Nanobody variants against a DUF493 domain-containing protein

The target is a DUF493 domain-containing protein from Bacteroidota. Its binding site combines helices, strands and loops, including both ends of the chain shown.

Target sequence: MKDVFEGLKEKLQDQEWPAVYFFKFVCPNDNETVAKVVAHFNEESEIEYHNSRTGKYVSVSVKELMLDVDSIIDIYQKVATIKGVIAL

Starting nanobody (VHH, 123 residues): EVQLVESGGGLVKPGGSLRLSCAASGRTFSDSIMAWFRQAPGKEREFVSAILWDGDTQYADSVKGRFTISRDNAKNSLYLQMNSLRAEDTAVYYCAAARDAFIVTAPRAYDYWGQGTLVTVSS

Structure prediction before any mutation:
Amino acid sequence: MKDVFEGLKEKLQDQEWPAVYFFKFVCPNDNETVAKVVAHFNEESEIEYHNSRTGKYVSVSVKELMLDVDSIIDIYQKVATIKGVIAL
Amino acid sequence: EVQLVESGGGLVKPGGSLRLSCAASGRTFSDSIMAWFRQAPGKEREFVSAILWDGDTQYADSVKGRFTISRDNAKNSLYLQMNSLRAEDTAVYYCAAARDAFIVTAPRAYDYWGQGTLVTVSS
Repeated sequence: MKDVFEGLKEKLQDQEWPAVYFFKFVCPNDNETVAKVVAHFNEESEIEYHNSRTGKYVSVSVKELMLDVDSIIDIYQKVATIKGVIAL
Repeated sequence: EVQLVESGGGLVKPGGSLRLSCAASGRTFSDSIMAWFRQAPGKEREFVSAILWDGDTQYADSVKGRFTISRDNAKNSLYLQMNSLRAEDTAVYYCAAARDAFIVTAPRAYDYWGQGTLVTVSS
């Protein structure tokens, strides 16, 4: 099994931090799941929502200042535990 | 078990169009994430486009507006329509599939890969 997070970490270390990072997730269109994803971000973060073509999914876009790569990976690891959520 | 076979690559002039196909053997892919990646000589494999279970699509910024991904579940086939081709689009194009991918743009998220089809964009 390949470690997707290790590969992402290596790629992100090539740029300077802190920086604004753009997260984008696709979630089942259900309030509880969306709330679990959003709970990992600061209340002041800029969040945008867009429904999928069929309405079954909602994309959640978050713009947040990230201090280092480890904090980005930590968020991805926590969101990965939420069933039905994928990252773009 | 899933096998992916790409076709449709070739030589095309800048500004031209090409349509790539990816045939999946065996079962339907209606519940899989399908994607196209490409690799130019001396470069890392990079994300091009993905199509999700219900037809939602994602594109790399470099191809948005020029490339269109589509899927025909009845034929177990994935397509990439490439318009307004540029020299920098020259690469081997790979079809990939995953049943459960968290980071859709990451090559390591994909379980099945084709052998690739070469696209050359040159005068």

Numbering is sequential along each chain, with no antibody scheme. All structures and outcomes here are computed from models of the interface, and none is measured.

In the starting design, binder F102 in CDR3 lies among target F5, Y76, V79, A80, V85, I86 and A87. Binder F102 and V104 both form backbone-to-backbone hydrogen bonds with target A87, while CDR2 reaches target V26 and Y57. Each variant is made from the parent, the best design so far, and compared with it. All mutations are in the binder.

Is the variant with V104N and R108L, both in CDR3, predicted to be the better binder?

Prediction: No, far worse. In the parent, V104 rests against target I86 and L88, and binder R108 hydrogen-bonds to the backbone of target D3. The variant cannot be placed reliably on the target. Asparagine may suit the hydrophobic patch poorly, and leucine lacks arginine's hydrogen-bonding side chain, but their effects cannot be separated.

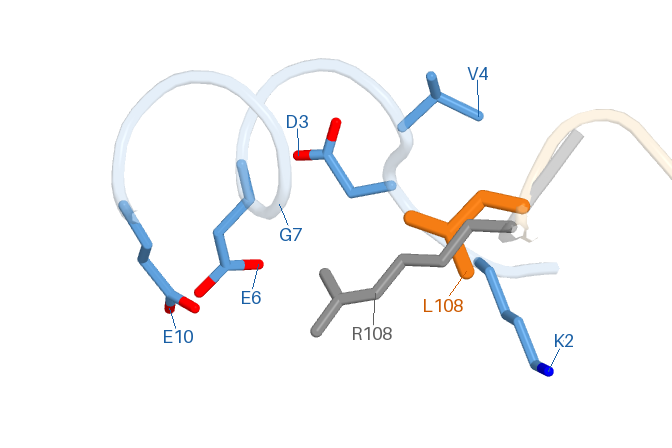
R108L overlaid on the parent's pose near target D3, V4 and E6, with the old side chain gray, the new one orange and target residues blue. These views use one predicted model apiece and draw its polar contacts as dashes; the text follows the consensus of the predictions, so the two can differ.

Is F102V expected to let the binder engage the target more strongly?

Prediction: No, much less strongly. The model finds no dependable binding arrangement. Valine is probably too short to fill the hydrophobic space that phenylalanine occupies between target F5, Y76 and V85.

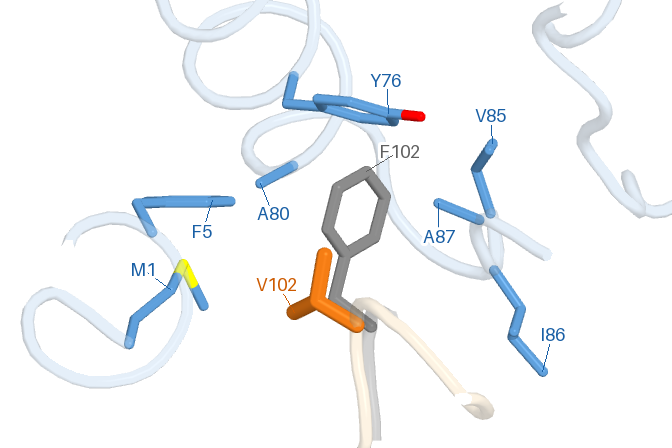
F102V with target F5, Y76, A80, V85, I86 and A87.

Is the variant with I33W and R108Y predicted to bind the target worse?

Prediction: Yes, worse. In the parent, I33 in CDR1 touches target I86, and binder R108 lies against target D3 and V4. The variant's placement is uncertain. Either aromatic ring might be hard to accommodate, but neither is tested alone.

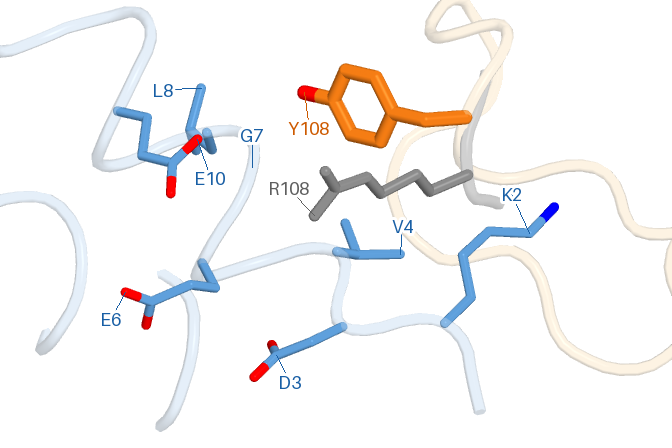
R108Y with target K2, D3, V4, E6 and E10.

Is I103L, in CDR3, deleterious to modelled binding?

Prediction: No, it is advantageous, and this variant becomes the parent. Isoleucine contacts target V4, F5 and Y76, whereas leucine contacts F5 and A87. Binder R108 also gains a salt bridge to target E6, although binder E44 approaches the like-charged target E10. Leucine's different branching may let the loop settle more favorably.

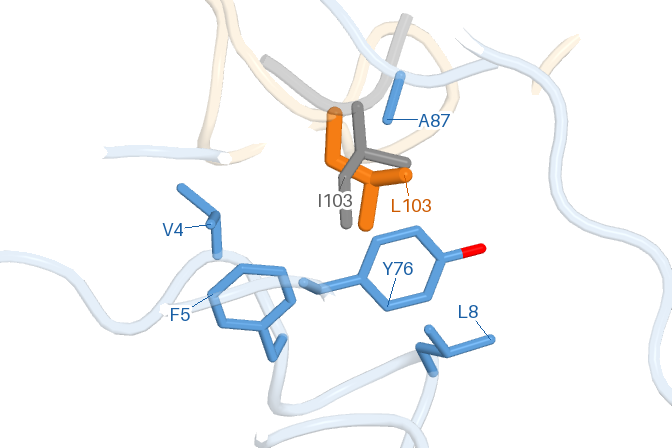
I103L with target V4, F5, L8, Y76 and A87.

Does V104L strengthen or weaken the predicted complex?

Prediction: It does neither, so the parent stays. Leucine keeps valine's contacts with target I86 and L88 and its backbone bond to A87, suggesting that either aliphatic side chain serves. Binder E44 moves away from target E10, but another like-charge pair appears between binder K64 and target K24.

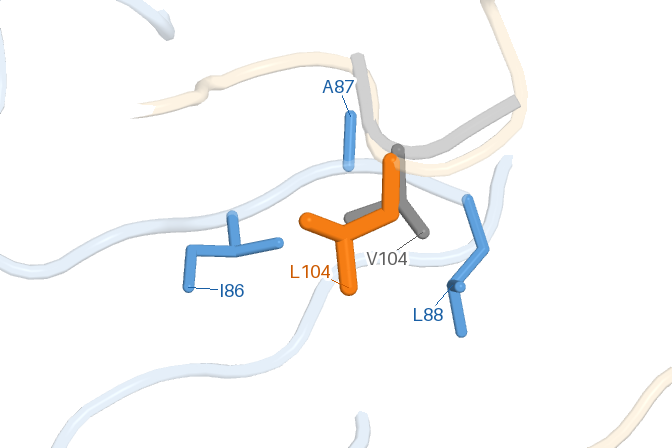
V104L with target I86, A87 and L88.

Is the variant combining V104L with Y110W predicted to be the better binder?

Prediction: Yes, better, and both mutations are carried forward. Binder L104 holds target I86 and the backbone bond to A87. It gives up target L88, which binder L103 and framework residue F47 now contact. In CDR3, Y110 only grazes target K2, and W110 makes no lasting target contact. Since V104L alone is neutral, the gain seems to need tryptophan, perhaps through an effect on loop shape.

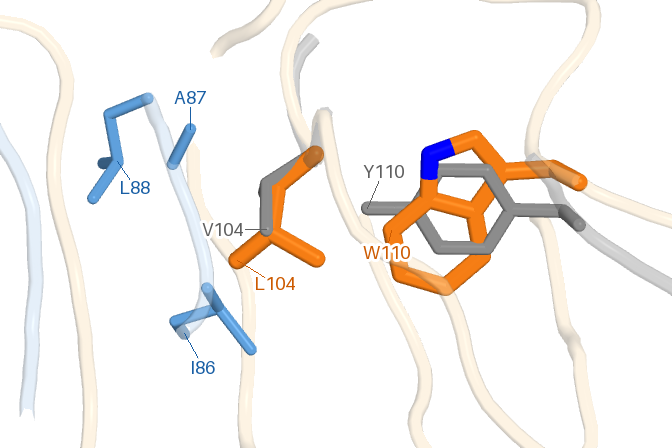
The V104L and Y110W variant, with target I86, A87 and L88.

Is D56M, in CDR2, expected to let the binder engage the target more strongly?

Prediction: Yes, more strongly, and M56 joins the parent. The parent's aspartate only brushes target Y57, while methionine lies against both V26 and Y57. A flexible, nonpolar side chain plausibly suits these strand residues better than a charged one, even though binder L52 loses contact with target I86.

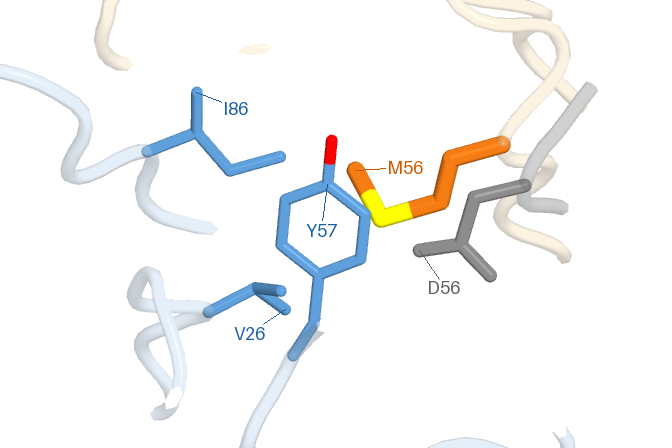
D56M with target V26, Y57 and I86.

Is the variant with L104Y and W110D predicted to bind the target worse?

Prediction: Yes, far worse. The parent's L104 sits against target I86 and its W110 skims target K2, but the variant has no trustworthy placement. Tyrosine may be too bulky, or aspartate may unsettle CDR3, and the pair does not reveal which matters.

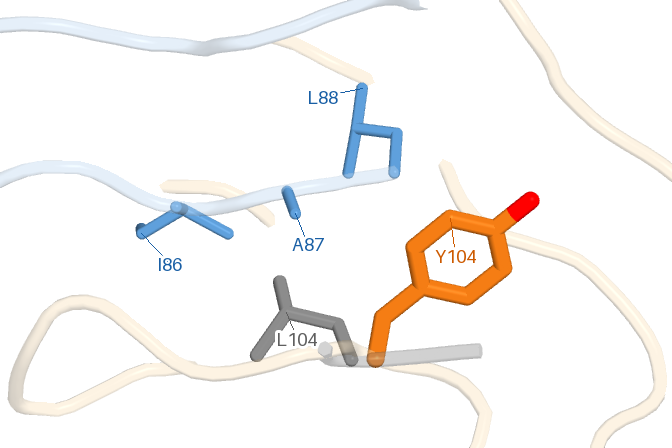
L104Y with target I86, A87 and L88.

Is W110Q deleterious to modelled binding?

Prediction: Yes, severely. Tryptophan hardly reaches target K2, yet with glutamine the model no longer settles on a complex. Direct contacts do not explain this. A large aromatic residue here may support the binding conformation of CDR3.

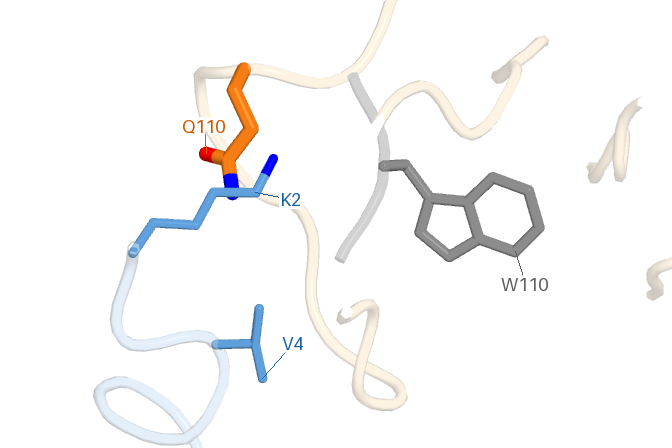
W110Q overlaid on the parent's pose, with target K2 and V4.

Does W53P, in CDR2, strengthen or weaken the predicted complex?

Prediction: It strengthens it, and P53 is carried forward. Although W53 touches target Y57 and I86 in the starting design, it has no persistent target contact in the parent, and neither does proline. The contacts leave the gain unexplained, though proline might restrain CDR2 in a useful shape.

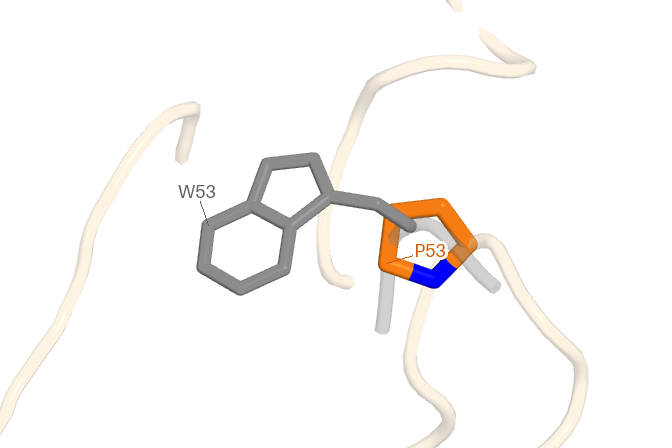
W53P, with no target residue near enough to be drawn.

Is the R108K variant predicted to be the better binder?

Prediction: No, comparable, and the parent keeps arginine. Lysine preserves the contact with target V4 and the salt bridge to E6, while the backbone hydrogen bond to target K2 disappears. Positive charge may matter more here than which residue supplies it.

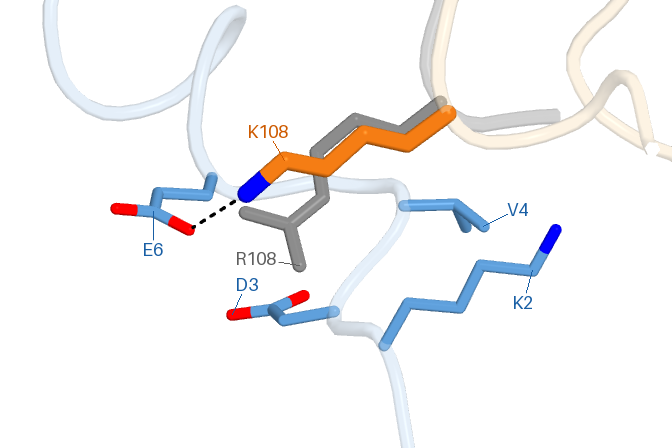
R108K with target K2, D3, V4 and E6.

Is L104T expected to let the binder engage the target more strongly?

Prediction: No, much less strongly. Threonine keeps the backbone bond to target A87 and adds a hydrogen bond to that residue's backbone, but loses leucine's packing against I86. Binder F47 also leaves target L88, and binder D54 shifts its hydrogen bond from target Y57 to S52. The added polar bond apparently cannot replace hydrophobic contact.

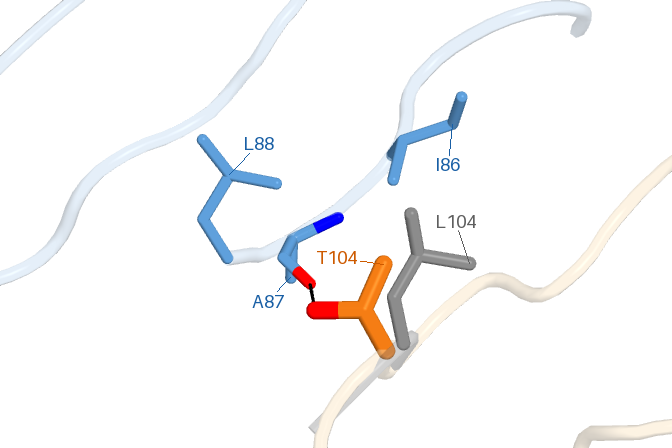
L104T with target I86, A87 and L88.

Is the variant with A106M, in CDR3, predicted to bind the target worse?

Prediction: Yes, worse. Alanine scarcely meets target V4, whereas methionine reaches V4, G7 and L8, and binder R108 gains a salt bridge to target E10. However, binder F102 loses target F25, and binder L103 loses target L88. The larger side chain may win peripheral contacts by disturbing central ones.

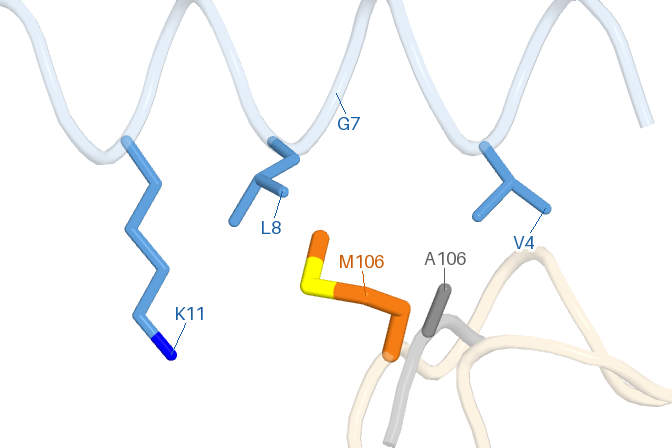
A106M with target V4, G7, L8 and K11.

Is Q58M, in CDR2, deleterious to modelled binding?

Prediction: No, it is neutral, and the parent is unchanged. Methionine retains glutamine's contact with target L88 and adds V26. Among other shifts, binder M56 lets go of that same V26, so the packing seems mainly to be redistributed.

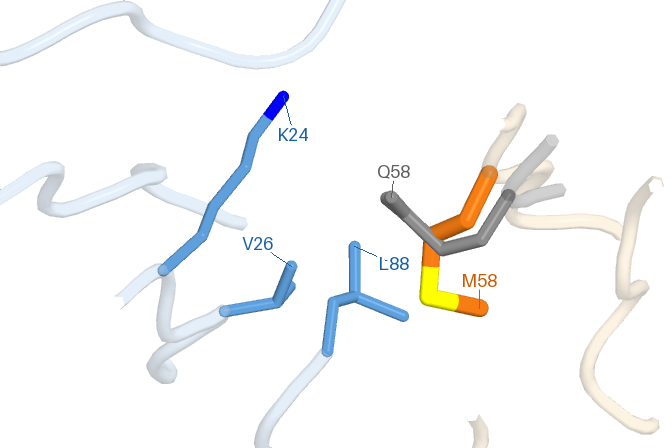
Q58M with target K24, V26 and L88.

Does L103Y strengthen or weaken the predicted complex?

Prediction: It does neither, so leucine stays. Tyrosine keeps the contacts with target F5, Y76, A87 and L88 and extends to V4 and L8. Binder D111 meanwhile loses its salt bridge to target K2, which may offset the extra packing.

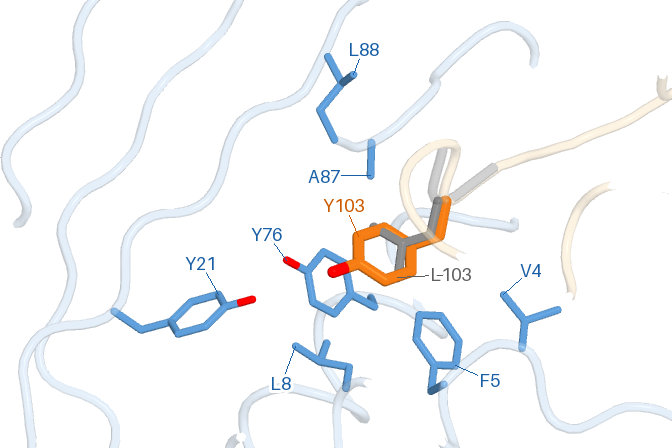
L103Y with target V4, F5, L8, Y76, A87 and L88.

Is A106P deleterious to modelled binding?

Prediction: Yes, it is deleterious. Proline meets target V4 more fully than alanine does, but binder L103 loses target F5, and binder R108 loses its bonds to target K2 and E6. Like methionine, proline may disturb a stretch of loop that accommodates alanine more easily.

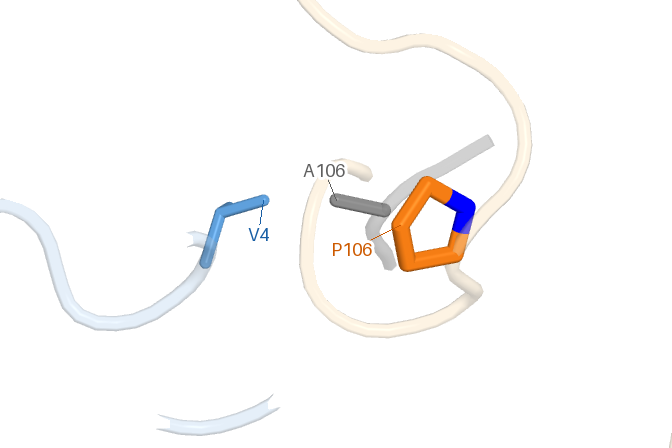
A106P with target V4.

The best design overall carries W53P, D56M, I103L, V104L and Y110W. It is predicted to bind far better than the starting design, and its interface is modelled with confidence.

Final sequence: EVQLVESGGGLVKPGGSLRLSCAASGRTFSDSIMAWFRQAPGKEREFVSAILPDGMTQYADSVKGRFTISRDNAKNSLYLQMNSLRAEDTAVYYCAAARDAFLLTAPRAWDYWGQGTLVTVSS

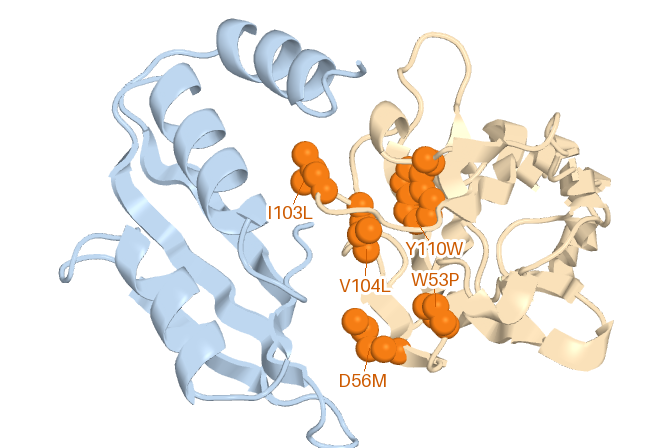
The final complex, with the target pale blue, the binder pale orange and the side chains that differ from the start as orange spheres.

Against this target, the predictions favor a hydrophobic CDR3 segment whose backbone pairs with target A87. Binder position 102 prefers phenylalanine to valine in the space around target F5 and Y76. Position 103 does better with leucine than isoleucine and also accepts tyrosine. Position 104 favors valine or leucine against target I86, while binder F47, Q58 and T105 cover target L88.

Around that core, the predictions favor methionine at binder position 56 against target V26 and Y57, and arginine or lysine at 108 beside target E6. They also favor binder P53 and W110, despite little or no direct contact. They argue against shrinking binder F102, putting polar threonine at 104, replacing the aromatic ring at 110 with glutamine, or exchanging A106 for methionine or proline, even where the change adds a hydrogen bond or new contacts.